Designing a minibinder for a Spiroplasma thiazole biosynthesis protein

A tyrosine on a loop, flanked by a histidine and an arginine, marks the binding site on our target, the 4-methyl-5(B-hydroxyethyl)-thiazole monophosphate biosynthesis protein from Spiroplasma. A 63-residue minibinder meets this loop with its first and third helices. All structures and binding effects described here are computed, and none is measured.

Target sequence: MANVAVFLANGFEETEMVATVDVIRRAESKFKGSFPIVDLVSITDKIQVIGGHNITINADKTISEINFDNYDCFILPGGVPGVPNLMESEVLMKNLKEQASKDKVMAAICAAPQILGKLGLVDNVEVTHYPGSDEFLDKAVKKPHYRAIADGNIITGCSIGGALHFGLQIVDHFTSTEQMLEIQQSLVLNE

Starting binder: SEEERKANEAQELFWKLEDVQKAAKGKEELIEEAEKILEEVKELGLEDNKELIEDIRRVIAKA

Predicted starting complex, target first:
Amino acid sequence: MANVAVFLANGFEETEMVATVDVIRRAESKFKGSFPIVDLVSITDKIQVIGGHNITINADKTISEINFDNYDCFILPGGVPGVPNLMESEVLMKNLKEQASKDKVMAAICAAPQILGKLGLVDNVEVTHYPGSDEFLDKAVKKPHYRAIADGNIITGCSIGGALHFGLQIVDHFTSTEQMLEIQQSLVLNE
Amino acid sequence: SEEERKANEAQELFWKLEDVQKAAKGKEELIEEAEKILEEVKELGLEDNKELIEDIRRVIAKA
């Protein structure tokens, strides 16, 4: 059981966000109570967030409207300039560091694992990431051939092509491998 | 090309290693499945891929 917050900056990678949230919400539909809250949280003062490919998404809340303590899992989509815009948010970065000290799950995909590196959360942690987007990851154990990987409370995904696997890794963490495999089967991911 | 074929085969084995880490039902099954992947490396002529071999052996050692 987990409450999830997904942080959206202007320029976020739309497909990575949607694929991840779709997988998690499928898990809630099939295993009711597994993910009772999945909030899309704008880091701006506006509910409307424009992705890096000009798809506009309505967030559920703005960052000023949430209490970070109410969430168990914090998800950072990729995208440029989305990732730089997330890093520039003092409110987001301060709160994520505080929540990490409370053993909350931090999940980041594509270029966004660099955010976890900047926060000092990945020393000796196995991570994947988008090829070449490894600033602040020098102390991580980089696994560039993986679509997604979990190591303790850190979950990372490689890119848009691994976004469904990234969502499945989050489901696996908070449910069971058997339940995650049922969701995976429904996605027709074989081959 | 031969290089492209070997790269594709190696990537498939990396994904298989990723998959067995998620699906294995305990340490013994994980080791067994990872050792099977190591045998596939030999069968496919991928012994020169040090990164793949090291990753398989790290999975076995962590089990």

At the start, binder Glu18 lies against target Tyr146 and Arg147, forms a salt bridge with that arginine, and hydrogen bonds to the backbone of target Arg147 and Ala148. Mutations are always in the binder, and residues numbered above 100 belong to the target. Each candidate is made from, and compared with, the best design so far, called the template.

1. Is the candidate with p.Asp19Ser, p.Lys22Phe and p.Asp55Glu predicted to bind the target more strongly? Result: No, it appears comparable, and the template stays. In helix 1, Ser19 gives up a salt bridge to target Arg147, while Phe22 adds target Leu168 and Asp172 to the lysine's contacts with Gln169 and Met180. In helix 3, Glu55 keeps the aspartate's links to target Lys143 and Tyr146. A gain and a loss may be cancelling.

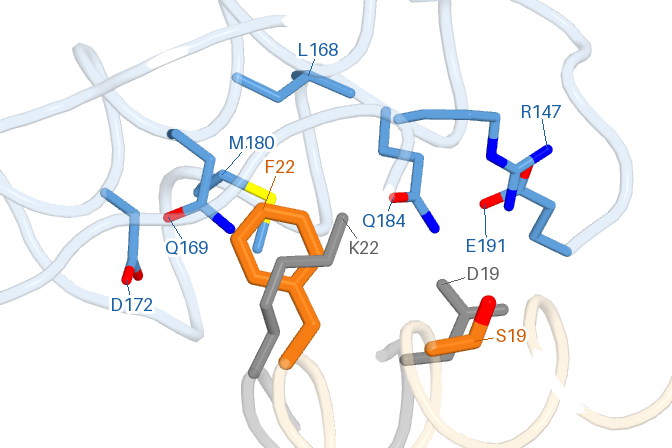
Binder mutations p.Lys22Phe and p.Asp19Ser, with old side chains in gray, new ones in orange, and target residues including Arg147, Leu168, Gln169 and Met180 in blue. Each close-up shows one of several predicted models, with close polar atoms joined by dashes; the text goes by what most predictions agree on, which may be fewer bonds.

2. Going by the predictions, would I regret ordering p.Lys16Gln with p.Lys22Phe? Result: Probably; computed binding gets worse, so neither is kept. In the template's first helix, Lys16 has no stable target contact and Lys22 rests on target Gln169 and Met180. The candidate cannot be placed reliably on the target, and neither mutation can be blamed alone.

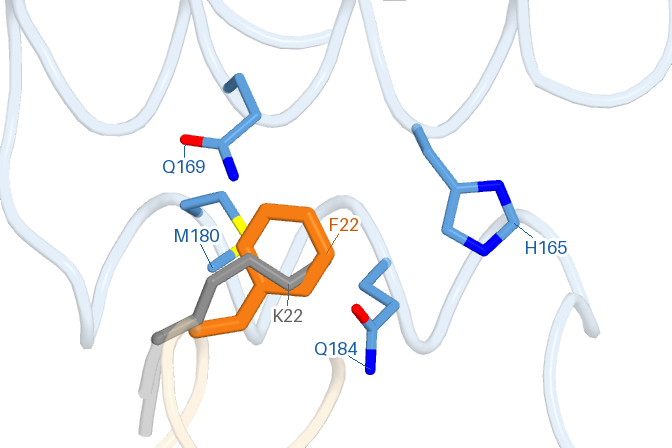
Binder mutation p.Lys22Phe with target His165, Gln169, Met180 and Gln184.

3. Is predicted binding impaired by p.Lys22Met? Result: Not at all; it is enhanced, and this candidate becomes the template. Met22 keeps the lysine's contacts with target Gln169 and Met180 and also reaches Leu168. A flexible, uncharged side chain probably suits this partly hydrophobic helical patch better than a charged one.

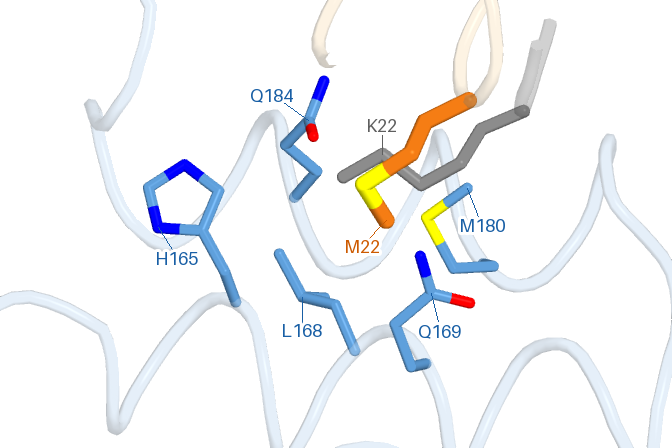
Binder mutation p.Lys22Met with target Leu168, Gln169 and Met180.

4. Would p.Leu17Gln leave the binder holding the target any differently from the template? Result: Yes, it is predicted to bind far more weakly, and is dropped. Leu17, in helix 1, only grazes target Tyr146, and the candidate has no dependable bound model. So light a contact does not explain the loss; the leucine may instead support the binder's own fold.

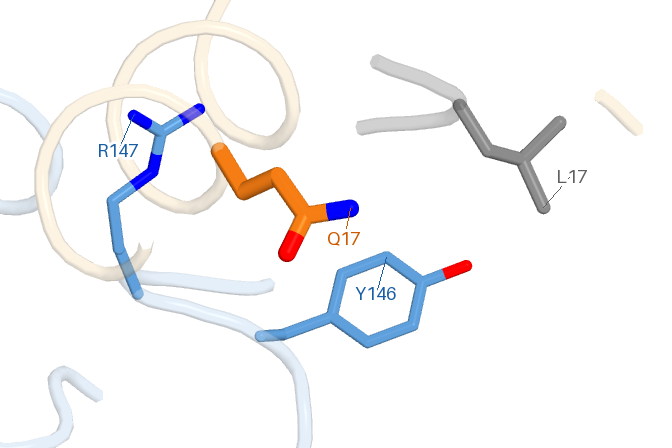
Binder mutation p.Leu17Gln, overlaid on the template's pose, with target Tyr146 and Arg147.

5. True or false: with p.Phe14Leu, the binder is no longer expected to bind as well as the template. Result: True, it is predicted to bind far less well, so Phe14 stays. This helix 1 ring rests against target His145, whereas the leucine candidate's placement is uncertain. Leucine is also hydrophobic, which suggests that the flat ring shape matters here.

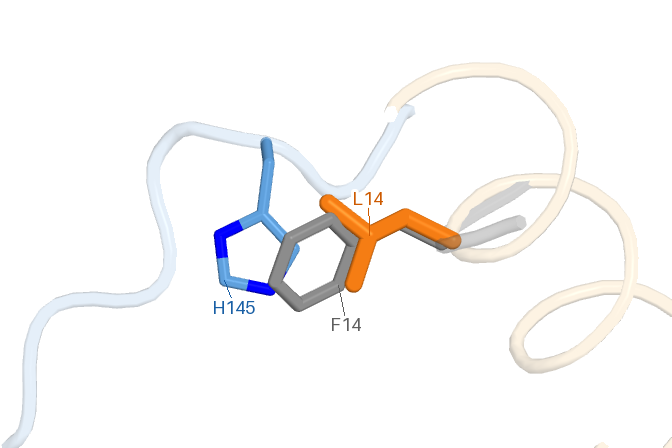
Binder mutation p.Phe14Leu with target His145.

6. Does p.Gln11Lys leave the computed affinity intact? Result: No, it drops, and the template stands. Gln11, in helix 1, hydrogen bonds to target His145, including its backbone. Lysine finds no lasting contact, and new packing between binder Gln21 and target Tyr146 apparently fails to compensate. An amide can both donate and accept hydrogen bonds, which may be what this position needs.

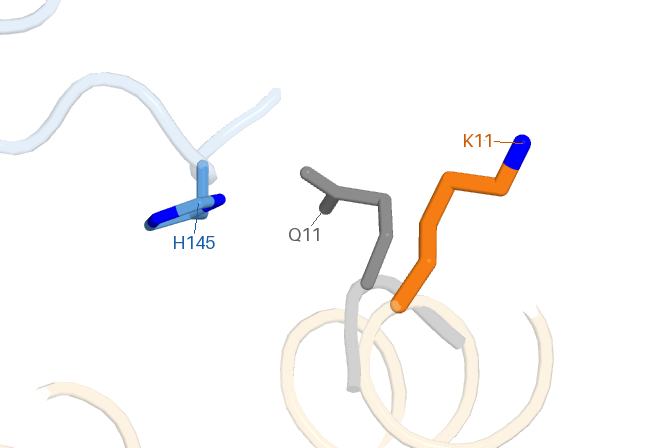
Binder mutation p.Gln11Lys with target His145.

7. Is the candidate with p.Leu17Val and p.Arg58Thr predicted to bind more strongly? Result: No, it appears to bind much more weakly, and both are discarded. The template's Arg58, in helix 3, forms a salt bridge with target Glu126, lies against Lys143 and hydrogen bonds to Tyr146. Threonine is probably too short to do this, and both new residues are β-branched, which helices tend to disfavor. With no trustworthy bound structure, the cause stays open.

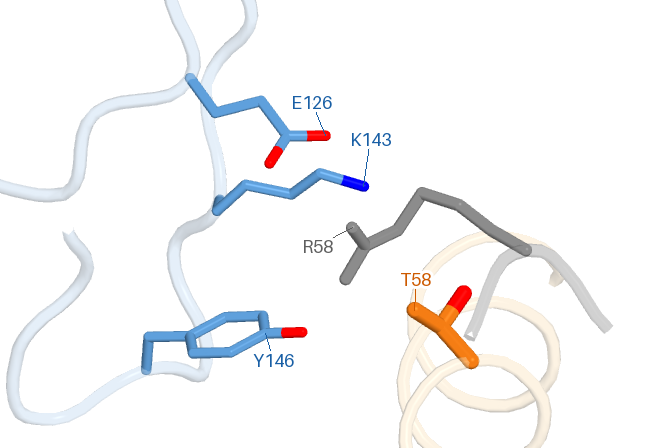
Binder mutation p.Arg58Thr with target Glu126, Lys143 and Tyr146.

8. Going by the predictions, would I regret ordering p.Trp15Asn with p.Ala23Gln? Result: No, the pair improves computed binding, and both enter the template. In helix 1, Asn15 touches target Arg147 as the tryptophan does and adds a backbone hydrogen bond with it. Gln23 keeps the alanine's contact with target Leu181 and hydrogen bonds to Gln184. Either new bond could contribute.

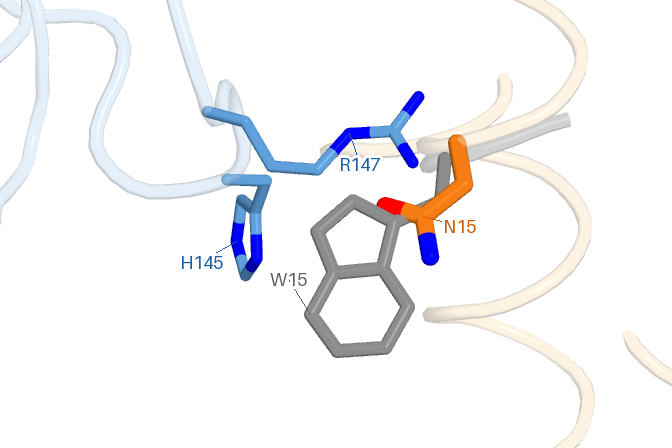
Binder mutation p.Trp15Asn with target His145 and Arg147.

9. Is predicted binding impaired by p.Phe14His with p.Asn15Tyr? Result: Yes, impaired, so the template is unchanged. His14 preserves the ring contact with target His145. Tyr15 still touches target Arg147 but lacks the backbone hydrogen bond, and binder Arg58 loses its hydrogen bond to target Tyr146. These missing bonds may explain the decline, though neither mutation is tested alone.

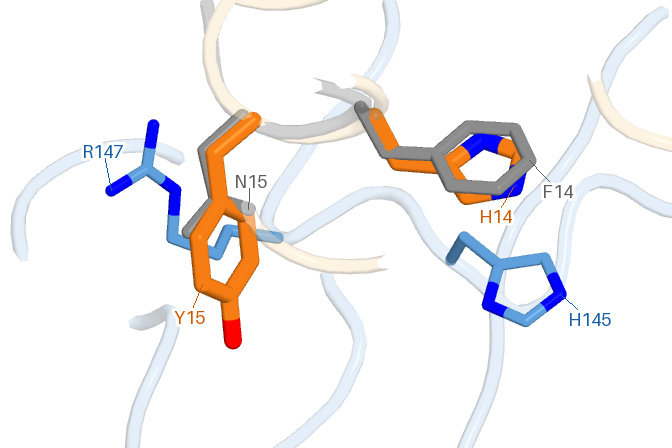
Binder mutations p.Asn15Tyr and p.Phe14His with target His145 and Arg147.

10. Would p.Asn15Trp, p.Gln23Arg and p.Asp55Met together change how the binder holds the target? Result: Yes, modelled binding is far weaker, and none is kept. The mutations replace the template's polar partners for target Arg147 and Gln184, along with Asp55, which pairs with target Lys143 and hydrogen bonds to Tyr146. Methionine cannot supply that negative charge, but no reliable complex emerges to show which change matters most.

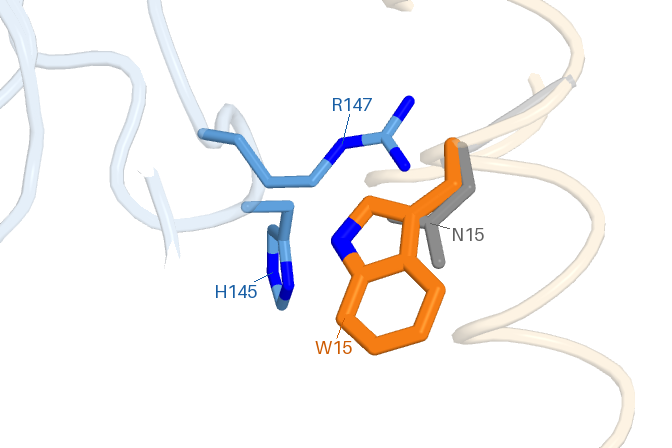
Binder mutation p.Asn15Trp, overlaid on the template's pose, with target His145 and Arg147.

11. True or false: with p.Glu3Ala, p.Phe14His and p.Gln21Arg, the binder is no longer expected to bind as well as the template. Result: True, predicted binding is much poorer, and the template stays. All three sit in helix 1, where Glu3 has no persistent target contact, Phe14 meets target His145, and Gln21 touches and hydrogen bonds to target Tyr146. The candidate's position is unresolved. One possibility is that Arg21 crowds positive charge near binder Arg58 and target Lys143.

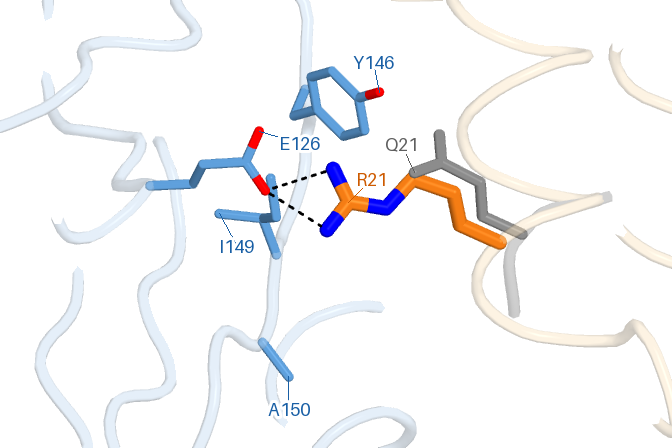
Binder mutation p.Gln21Arg with target Glu126, Tyr146, Ile149 and Ala150.

12. Does p.Lys62Gln leave the computed affinity intact? Result: No, it drops, so Lys62 is retained. This helix 3 lysine forms a salt bridge with target Glu126, which the neutral glutamine merely brushes. Losing the charge pair is the likely cost.

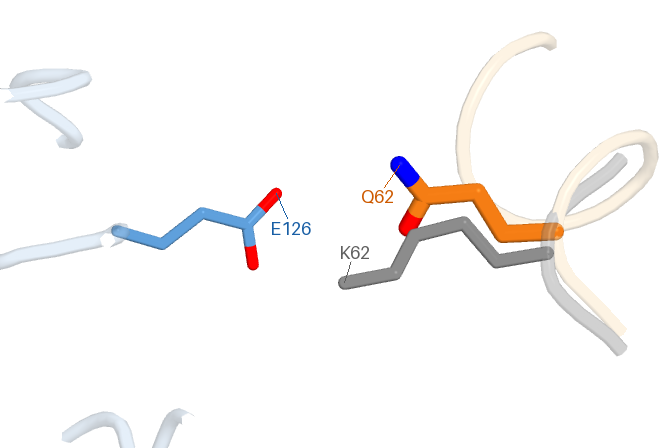
Binder mutation p.Lys62Gln with target Glu126.

13. Is the candidate with p.Phe14His, p.Gln21Arg and p.Arg58Phe predicted to bind more strongly? Result: Yes, it appears to bind far more strongly, and becomes the template. His14 stays against target His145. Arg21 keeps the glutamine's contacts with target Tyr146 and takes over the salt bridge to Glu126 from binder Arg58, although it too lies near target Lys143. Phe58 covers target Glu126, Val141 and Lys143. Elsewhere, binder Lys62 gains a salt bridge to target Asp151, while binder Asp55 comes near the like-charged Glu126. Candidate 11 shares two of these mutations, suggesting that Arg21 pays off once position 58 loses its charge, but that comparison is clouded by its p.Glu3Ala.

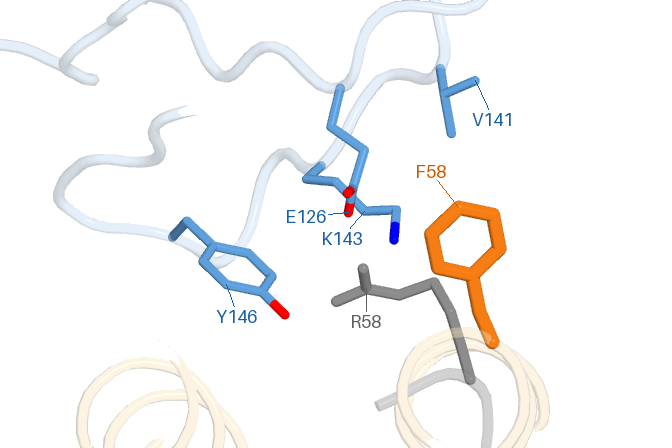
Binder mutation p.Arg58Phe with target Glu126, Val141, Lys143 and Tyr146.

14. Going by the predictions, would I regret ordering p.Arg21Lys? Result: Probably; computed binding gets far worse, and Arg21 stays. The arginine engages both target Glu126 and Tyr146, whereas the lysine candidate has no well-defined placement. Positive charge alone seems insufficient, so arginine's reach and its flat, hydrogen-bonding guanidinium group may be needed.

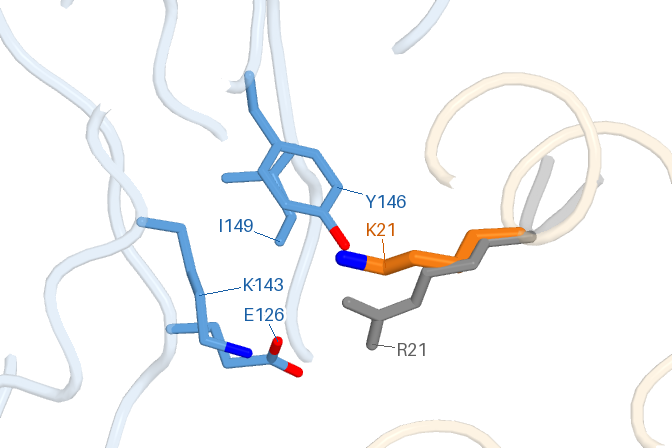
Binder mutation p.Arg21Lys, overlaid on the template's pose, with target Glu126, Lys143 and Tyr146.

15. Is predicted binding impaired by p.Arg21His? Result: Yes, severely, and the template is kept. His21 still hydrogen bonds to target Tyr146 but loses the packing against it and the salt bridge to Glu126. Binder Asp55 no longer sits near Glu126, but also loses its hold on Tyr146. The shorter, mostly neutral histidine probably cannot span both of the arginine's partners.

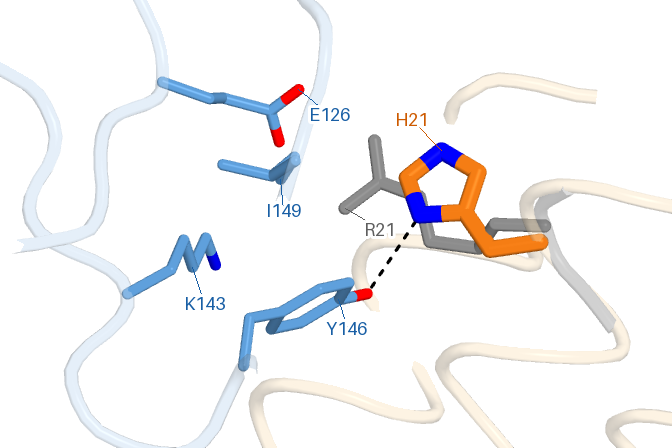
Binder mutation p.Arg21His with target Glu126, Lys143 and Tyr146.

The best design overall is candidate 13, which has a confidently modelled interface and is predicted to bind far better than the start. It carries p.Phe14His, p.Trp15Asn, p.Gln21Arg, p.Lys22Met, p.Ala23Gln and p.Arg58Phe.

Final binder: SEEERKANEAQELHNKLEDVRMQAKGKEELIEEAEKILEEVKELGLEDNKELIEDIRFVIAKA

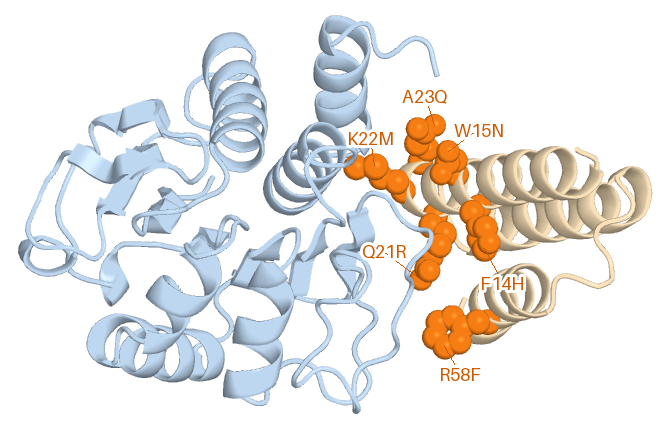
The whole final complex, with the target in pale blue, the binder in pale orange, and side chains that differ from the start as orange spheres.

The predictions favor a binder that grips the target loop from His145 to Arg147. Target His145 takes an amide at binder position 11, a ring at 14 (phenylalanine or, in the final combination, histidine) and a hydrogen bond from Glu51. Target Arg147 takes acids at 18 and 19, with Asn15 alongside. Binder Glu18 and Glu51 are never varied, so their roles rest on contacts alone.

Around target Tyr146, Glu126 and Lys143, the favored binder set is arginine at 21, an acid at 55, phenylalanine at 58 and lysine at 62. On the target's helical patch, methionine at 22 improves predicted binding by itself. Glutamine at 23 is supported only jointly with Asn15, and neither one's new hydrogen bond persists in the final model.

The predictions argue against lysine at binder position 11, leucine at 14, lysine or histidine in place of Arg21, and glutamine at 62. Arginines at both 21 and 58 may also be worth avoiding. They favor leaving Leu17 in place, even though it scarcely meets the target.